User: The target is a cytochrome c domain-containing protein from Gammaproteobacteria, possibly just one domain of it: MNFRTTALALAATLPVLLTGCGADSNKAMSFKADVQPILENHCYKCHTNGGPGEQISGLNMSSYDSLMKGTKHGAVIKAGDSFTSALVMLLEGRADPRLKMPHGNEEPLSDDQVATIKAWIDQGAKND

The starting design is a 91-residue minibinder: GYFKLRNLHTLSVEELDGGRREFTNLLALKDEDADDSSDKNRVSVVAVFTIDEDNEIIDIEIYGKKVNDEIIEAAVKAIEDQKDDIVKDNQ

Modelled complex:
Amino acid sequence: MNFRTTALALAATLPVLLTGCGADSNKAMSFKADVQPILENHCYKCHTNGGPGEQISGLNMSSYDSLMKGTKHGAVIKAGDSFTSALVMLLEGRADPRLKMPHGNEEPLSDDQVATIKAWIDQGAKND
Amino acid sequence: GYFKLRNLHTLSVEELDGGRREFTNLLALKDEDADDSSDKNRVSVVAVFTIDEDNEIIDIEIYGKKVNDEIIEAAVKAIEDQKDDIVKDNQ
């Protein structure tokens, strides 16, 4: 039995994936312009106007103030820190995919939509 | 590495028989010895703990995608350290 450790020295050029990304990492995210439309399209059925998610958790996403107030158990956004924000943990299903939001038949957020919310939070979760 | 609790959020509190209560929590943990730029140094888990009528922990269960013994130990310690505050905040 031959034991071979192959150290693949890739002297080959790595493909340079130049995504012509127009999105600057320094772009300031606006709650009203960038975040609220995502929440309206994906979350408001359950988390506004007494929907089932609001009734269970107390989280109302219809305004900046109600969003930042969080659930009956506390805030779901920690301004400046998307990693520790419960909202992001649930949107990504990082802890447990069975808890991933949105639930049920709701359309999931795209990776870009999640990234927008994360960037907004990391920039301080400001009200515009 | 040494994982440390960075945030805890209680998702639910359920009343059980015999005065017991079950708390479901999201935990954000970070390995303080790792490079801050690595996603490997950050872990999120669900910690479910049950207390008896005297508010003593009788069960802790840890769930997560990237759970090993080191992460379980850190999550259990975080629950034990935070239990009194969690119970107080959710009375």
């Amino acid at each position: 039995m031959n034991f071979r450790t192959t150290a693949l020295a890739l002297a080959a050029t790595l493909p340079v994936l130049l995504t012509g990304c127009g999105a600057d990492s320094n772009k300031a995210m606006s709650f009203k312009a960038d975040v609220q439309p995502i929440l309206e399209n994906h979350c408001y059925k359950c988390h506004t106007n007494g929907g089932p998610g609001e009734q269970i958790s107390g989280l109302n996403m219809s305004s900046y103030d109600s969003l930042m107030k969080g659930t009956k158990h506390g805030a779901v956004i920690k301004a400046g820190d998307s990693f520790t924000s419960a909202l992001v943990m649930l949107l990504e299903g990082r802890a447990d995919p069975r808890l991933k939001m949105p639930h049920g038949n709701e359309e999931p957020l795209s990776d870009d939509q999640v990234a927008t919310i994360k960037a907004w939070i990391d920039q301080g979760a400001k009200n515009d | 590495g040494y994982f440390k609790l960075r945030n805890l959020h209680t998702l639910s509190v359920e009343e059980l028989d015999g005065g017991r209560r079950e708390f479901t929590n999201l935990l954000a943990l970070k390995d303080e010895d790792a490079d801050d730029s690595s996603d490997k140094n950050r872990v999120s888990v669900v910690a479910v703990f049950t207390i008896d009528e005297d508010n003593e922990i009788i069960d802790i269960e840890i769930y997560g995608k990237k759970v090993n013994d080191e992460i379980i130990e850190a999550a259990v310690k975080a629950i034990e350290d935070q239990k009194d505050d969690i119970v107080k905040d959710n009375q």

Where do they meet?

Advisor: The binder's strands lie against the target's helical residues Phe83, Thr84, Ala86, Met89 and Leu90, between loop segments carrying His73 to Ala75 and Arg94 to Ala95. Nothing here is measured in a lab: the structures are computed, and each effect is judged by how a model rates the interface. Each step is compared with the reference, the best design so far.

User: The first step changes the binder's alanine 28 to leucine and leucine 29 to tryptophan. What happens?

Advisor: It is a large predicted loss, and the model cannot place the binder reliably. Ala28, on strand 2, nestles against the target's Phe83, Thr84 and Met89, while Leu29 only grazes Phe83. Leucine may be too big for alanine's space, though the tryptophan could also be responsible.

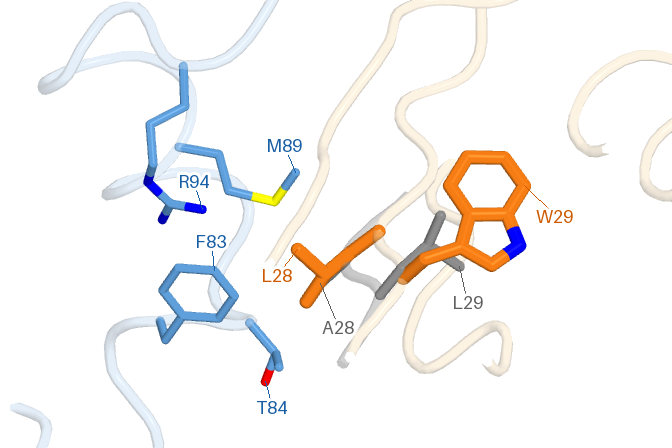
Alanine 28 to leucine and leucine 29 to tryptophan by target Phe83, Thr84 and Met89, with old side chains gray, new ones orange and target residues blue. Here and below, any dashes link polar atoms that lie close in one sampled model; the text goes by what most predictions agree on, which may be fewer bonds.

User: What about alanine 28 to histidine with asparagine 90 to histidine?

Advisor: The pair comes out far behind in the prediction, again without a trustworthy pose. Crowding at position 28 would fit both steps, but this one also replaces the binder's helix residue Asn90, which hydrogen-bonds to the target's His73.

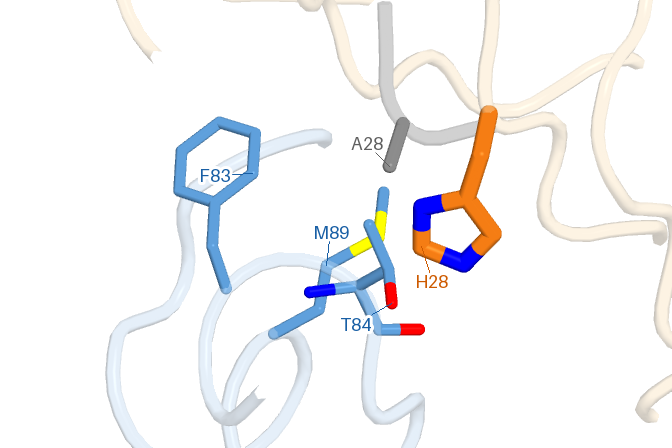
Alanine 28 to histidine beside target Phe83, Thr84 and Met89.

User: And histidine 9 to phenylalanine, leucine 11 to tyrosine and tyrosine 63 to lysine?

Advisor: This outperforms in silico and becomes the reference. On strand 1, His9 touches the target's Gly74 and Ala86 and hydrogen-bonds to the Ala75 backbone. Phe9 gives up that bond but covers all three residues plus Thr71 and Val76. Tyr11 keeps leucine's contact with target Leu90 and adds Leu99. Tyr63 only skims target Ala95, and Lys63 brings a positive charge near target Arg98, normally unfavorable. Broader nonpolar contact probably explains the gain, though no replacement is isolated.

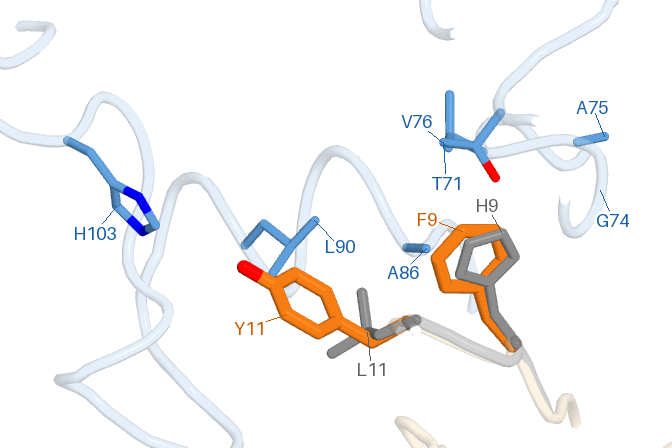
Histidine 9 to phenylalanine and leucine 11 to tyrosine among target Thr71, Gly74, Ala75, Val76, Ala86 and Leu90.

User: How do tyrosine 11 to phenylalanine, serine 12 to arginine and leucine 29 to arginine fare?

Advisor: They are expected to hurt badly, and no dependable complex emerges. Phenylalanine keeps the ring that lies on the target's Leu90 and Leu99, dropping only the hydroxyl. The arginines put long, charged side chains where the binder just brushes target His73 and Phe83. The contacts don't show which matters.

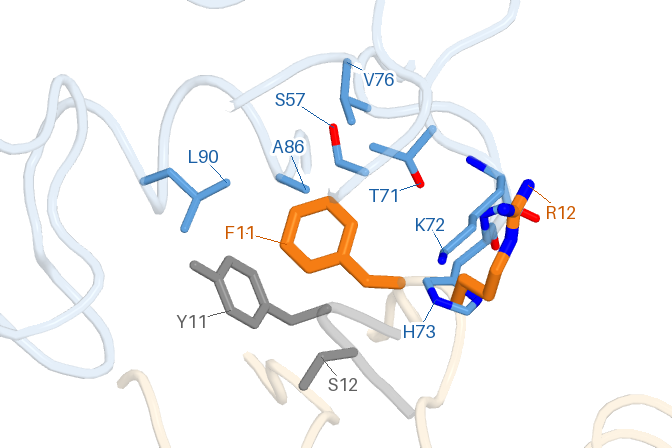
Tyrosine 11 to phenylalanine and serine 12 to arginine, overlaid on the reference pose near target Lys72, His73 and Leu90.

User: What of arginine 6 to phenylalanine, leucine 26 to phenylalanine and serine 44 to threonine?

Advisor: That is a predicted loss. Position 6 loses a backbone hydrogen bond to the target's Lys78. On strand 2, Phe26 keeps leucine's contacts with target Met89 and Leu90 and adds Ala95 and Leu99. On strand 3, Thr44 retains serine's hydrogen bond to target Arg94 and adds Met89. However, the binder's Phe9 slips off target Gly74, so the extra bulk may shift the fit.

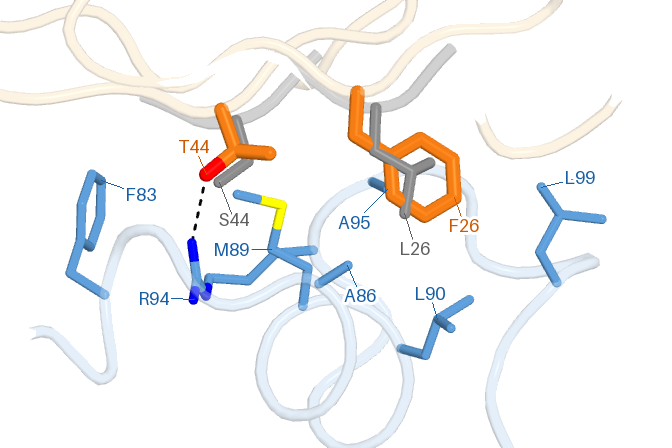
Leucine 26 to phenylalanine and serine 44 to threonine against target Met89, Leu90, Arg94, Ala95 and Leu99.

User: Suppose we change arginine 6 to glutamine, phenylalanine 9 to glutamate and leucine 26 to arginine?

Advisor: The design underperforms severely in silico, with no credible placement. Phe9 covers the target's Val76 and Ala86, and Leu26 its Met89 and Leu90. Charged groups there would have to shed water against largely nonpolar surfaces, a likely cause.

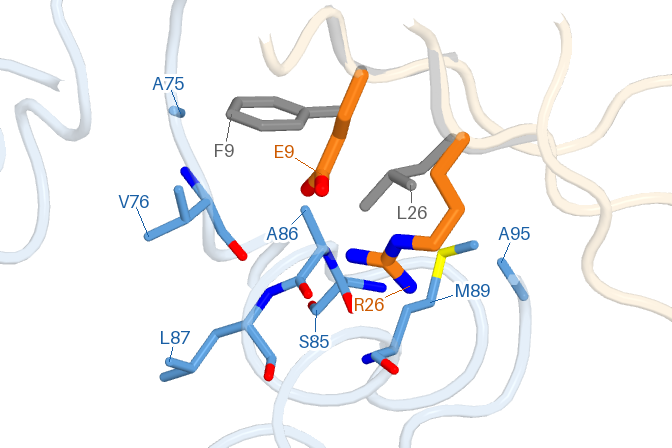
Phenylalanine 9 to glutamate and leucine 26 to arginine, overlaid on the reference pose by target Val76, Ala86 and Met89.

User: And tyrosine 11 to tryptophan with leucine 27 to phenylalanine?

Advisor: The predicted loss is large, and the binder's position becomes uncertain. Tryptophan may not fit where Tyr11 meets the target's Leu90 and Leu99. Leu27 hardly reaches target Met89, so a ring there might instead disturb the binder's own packing.

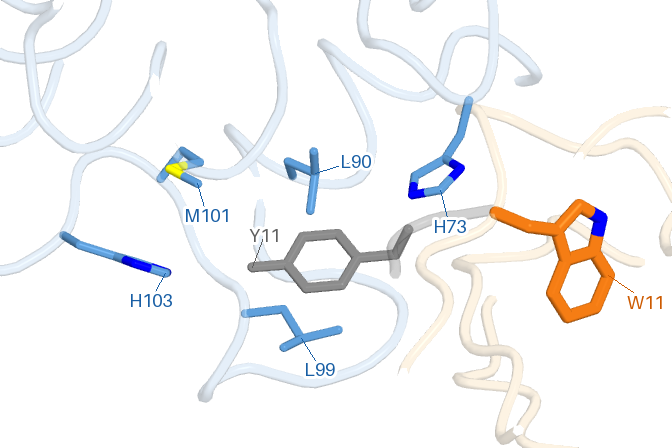
Tyrosine 11 to tryptophan, overlaid on the reference pose near target His73, Leu90, Leu99 and Met101.

User: What does lysine 65 to proline do?

Advisor: It comes out ahead in the prediction and is carried forward. In the reference, this loop lysine only grazes the target's Ala95, and proline lightly touches Arg94 and Ala95. So small a difference explains little. Proline may stiffen the loop, or help by removing a positive charge near Arg94.

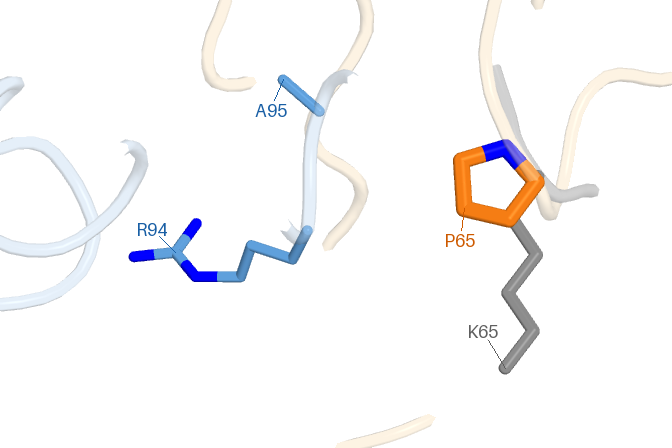
Lysine 65 to proline next to target Arg94 and Ala95.

User: How about leucine 27 to lysine and glycine 64 to serine?

Advisor: These fall far behind in the prediction, which settles on no reliable pose. The original residues have only marginal contact, with the target's Met89 and Ala95 respectively. The cause may be internal: lysine could upset the binder's packing, or the loop may need glycine's backbone freedom.

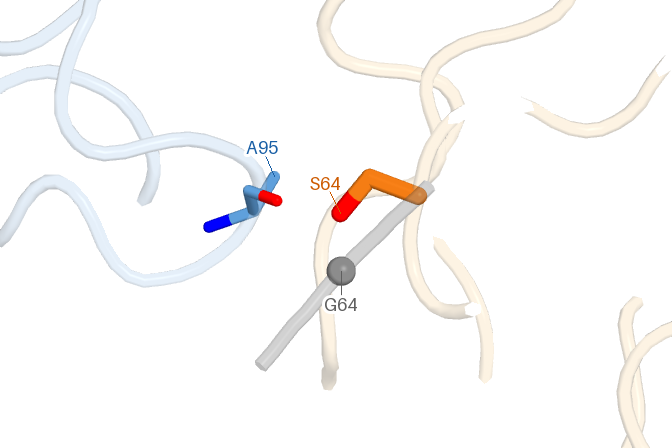
Glycine 64 to serine, overlaid on the reference pose beside target Ala95.

User: And valine 45 to alanine with valine 46 to serine?

Advisor: This is a predicted gain, making it the new reference. Both sit on strand 3, where position 45 stays at the fringe of the target's Ala95. Val46 rests against Ala95, whereas Ser46 forms a hydrogen bond with it, backbone to backbone. Smaller side chains plausibly let the chains approach, though the two replacements cannot be separated.

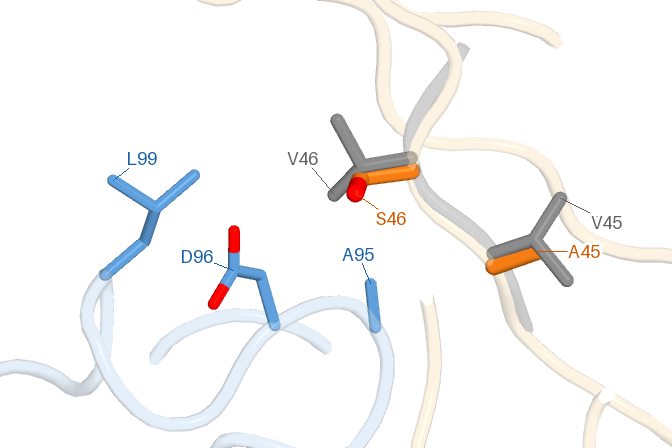
Valine 46 to serine and valine 45 to alanine near target Ala95, Asp96 and Leu99.

User: What follows from aspartate 35 to threonine, isoleucine 60 to leucine and asparagine 68 to aspartate?

Advisor: The prediction is about level, so the reference stays. These binder positions, in loops and strand 4, have no lasting contact with the target before or after.

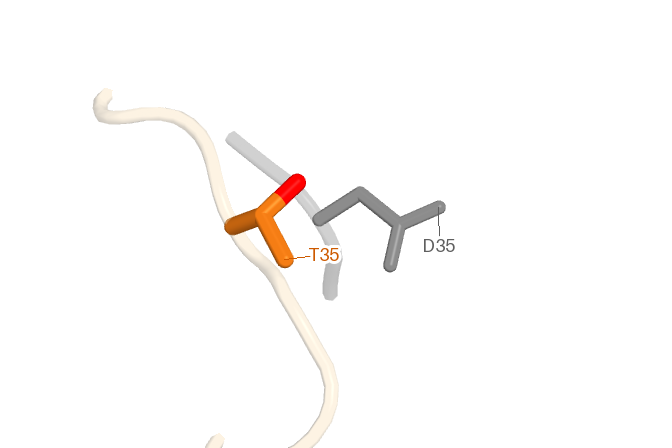
Aspartate 35 to threonine, with no target residue near enough to draw.

User: Is anything different with leucine 27 to alanine and arginine 42 to methionine?

Advisor: Yes, they are expected to hurt. Ala27 remains peripheral to the target's Met89, and Met42 lies against target Phe83 as arginine does. Elsewhere, the binder's Ser46 loses its backbone bond to Ala95 and its Pro65 leaves Arg94. The effect may be indirect, since contacts at the replaced positions don't explain it.

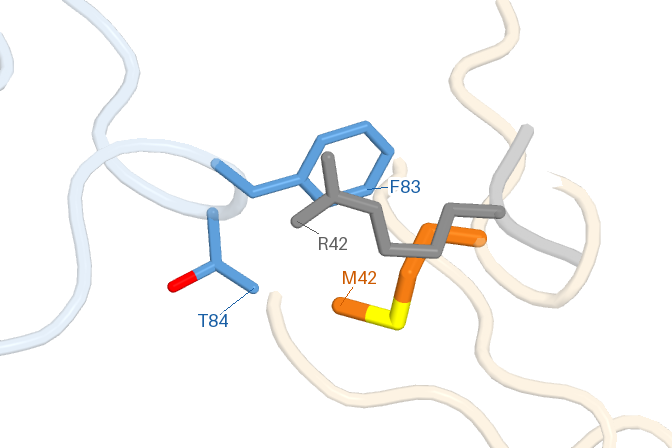
Leucine 27 is out of focus here, with arginine 42 to methionine shown beside target Phe83 and Thr84.

User: What about phenylalanine 9 to leucine, threonine 24 to isoleucine and alanine 45 to asparagine?

Advisor: They underperform by a wide margin in silico. Of phenylalanine's broad patch on the target, Leu9 keeps only Ala86. Positions 24 and 45 stay marginal, near target Leu99 and Ala95. The binder's Leu26 and Ala28 also lose Met89, and its Ser44 loses Ala95, suggesting that the whole sheet sits less snugly.

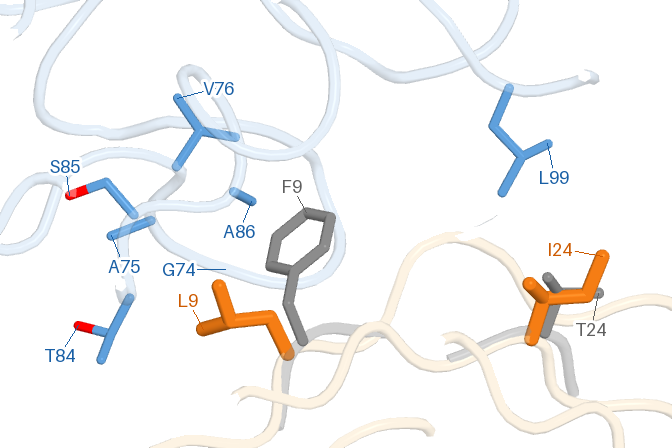
Phenylalanine 9 to leucine and threonine 24 to isoleucine near target Gly74, Val76, Ala86 and Leu99.

User: And arginine 6 to glutamine with lysine 77 to glutamate?

Advisor: There is no clear predicted change, and neither is kept. Arg6 now only brushes the target's Lys78 and Thr84, while Gln6 makes a backbone hydrogen bond to Lys78 and leans on Thr84. Helix position 77 stays clear of the target. The binder's Arg42 gains a salt bridge to target Asp81, but Ala28 loses Met89 and Ser46 its bond to Ala95, so the shifts may cancel.

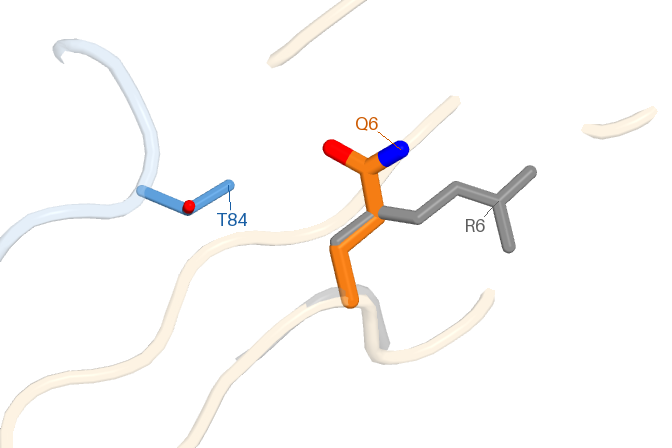
Arginine 6 to glutamine beside target Thr84.

User: How does tyrosine 11 to histidine with leucine 26 to glutamate do?

Advisor: It brings a heavy predicted loss. Both new residues touch the target's Leu99, and Glu26 keeps Met89, but both let go of Leu90. The binder's Phe9 also loses target Gly74 and Ala75. Polar side chains seem poorly suited to covering this hydrophobic patch.

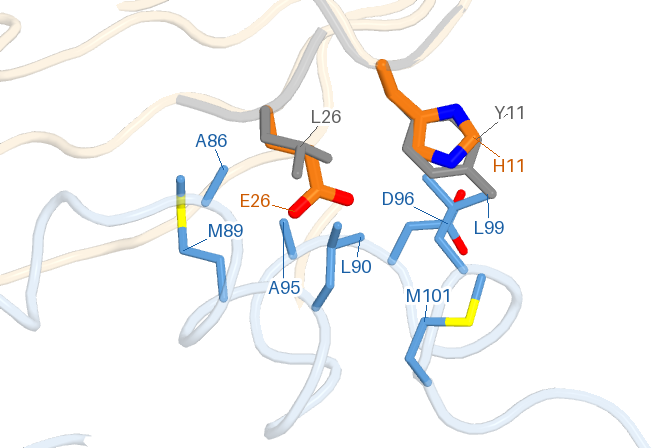
Leucine 26 to glutamate and tyrosine 11 to histidine around target Met89, Leu90 and Leu99.

User: What if phenylalanine 9 to leucine comes with serine 44 to threonine?

Advisor: That comes out far behind in the prediction. Leu9 touches the target's His73, Gly74 and Ala86 but misses Thr71, Ala75 and Val76. Thr44 trades target Ala95 for Phe83 and adds a hydrogen bond to the Arg94 backbone. New polar links to target Asp96 appear, while the binder's Asn7, Val13 and Ala28 lose packing. Both Leu9 designs fare badly, suggesting the ring matters, though both Thr44 designs also lose.

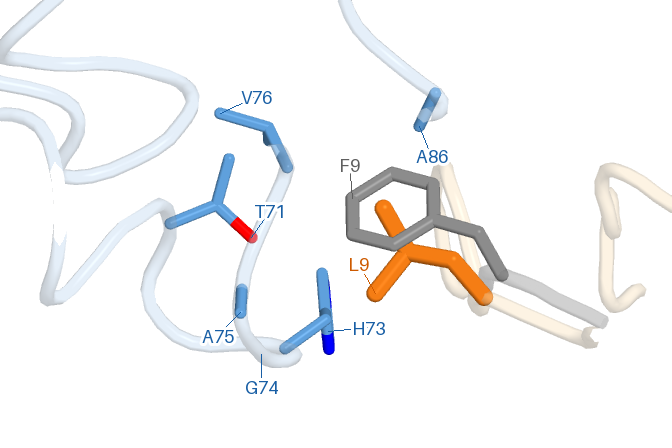
Phenylalanine 9 to leucine among target Thr71, His73, Gly74, Ala75, Val76 and Ala86.

User: And isoleucine 60 to leucine, isoleucine 71 to valine and aspartate 89 to histidine?

Advisor: They roughly tie with the reference in silico and are not adopted. None of these strand and helix positions holds a persistent contact with the target. The binder's Pro65 loses target Arg94 at no evident cost.

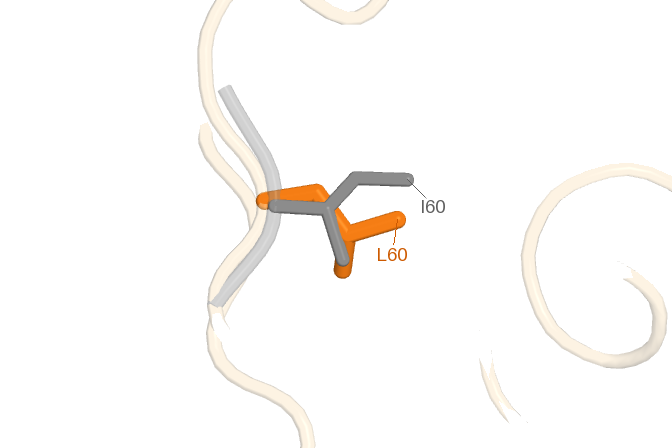
Isoleucine 60 to leucine, too far from the target for any of its residues to appear.

User: What happens with arginine 6 to glutamine, tyrosine 11 to glutamate and aspartate 36 to serine?

Advisor: The set is expected to hurt. Gln6 touches the target's Thr84, and loop position 36 stays away from the interface. Glu11 abandons target Leu90 and scarcely reaches Leu99, while the binder's Ala28 and Ser44 lose Met89. Since Gln6 also occurs in a neutral step, swapping the ring for a charge is the likeliest cause.

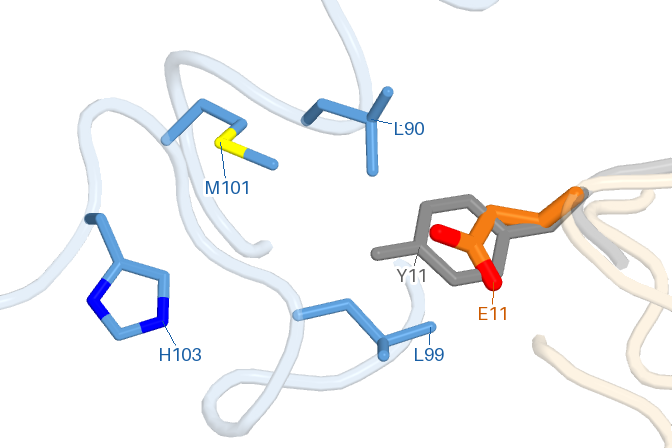
Tyrosine 11 to glutamate near target Leu90, Leu99, Met101 and His103.

User: Which design is best overall?

Advisor: The reference carrying Phe9, Tyr11, Ala45, Ser46, Lys63 and Pro65. It comes out far ahead of the start, with a confidently predicted interface, though real binding is unknown.

Its sequence is: GYFKLRNLFTYSVEELDGGRREFTNLLALKDEDADDSSDKNRVSASAVFTIDEDNEIIDIEIKGPKVNDEIIEAAVKAIEDQKDDIVKDNQ

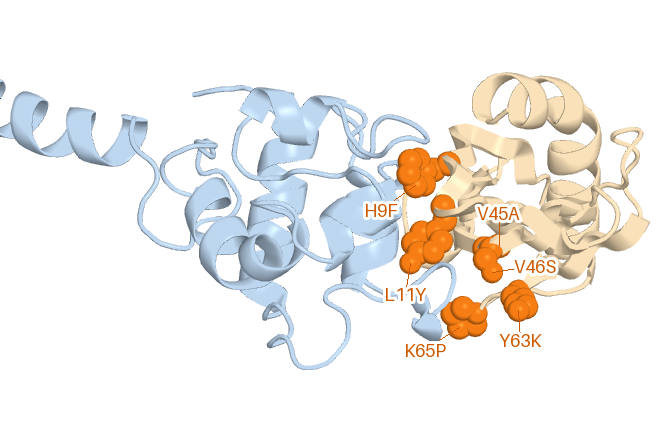
The whole final complex, with the target pale blue, the binder pale orange and side chains that differ from the start as orange spheres.

User: So what does this target want from a binder?

Advisor: The predictions favor a close-fitting sheet with a hydrophobic center: phenylalanine at binder position 9 over the target's Gly74 to Val76 and Ala86, tyrosine at 11 on Leu90 and Leu99, and leucine at 26 on Met89 and Leu90. They favor small residues where the chains run close, with alanine at 28 against Phe83, Thr84 and Met89, serines at 44 and 46 by Arg94 and Ala95, and proline in the nearby loop at 65. At the edges, the binder's Asn7 and Asn90 hydrogen-bond to target Thr84 and His73.

They disfavor charge at 9, 11 or 26, leucine at 9, extra bulk at 28 or 44, and replacing Leu27 or Leu29. Most of these preferences are inferred from grouped replacements, and only proline 65 is tested alone.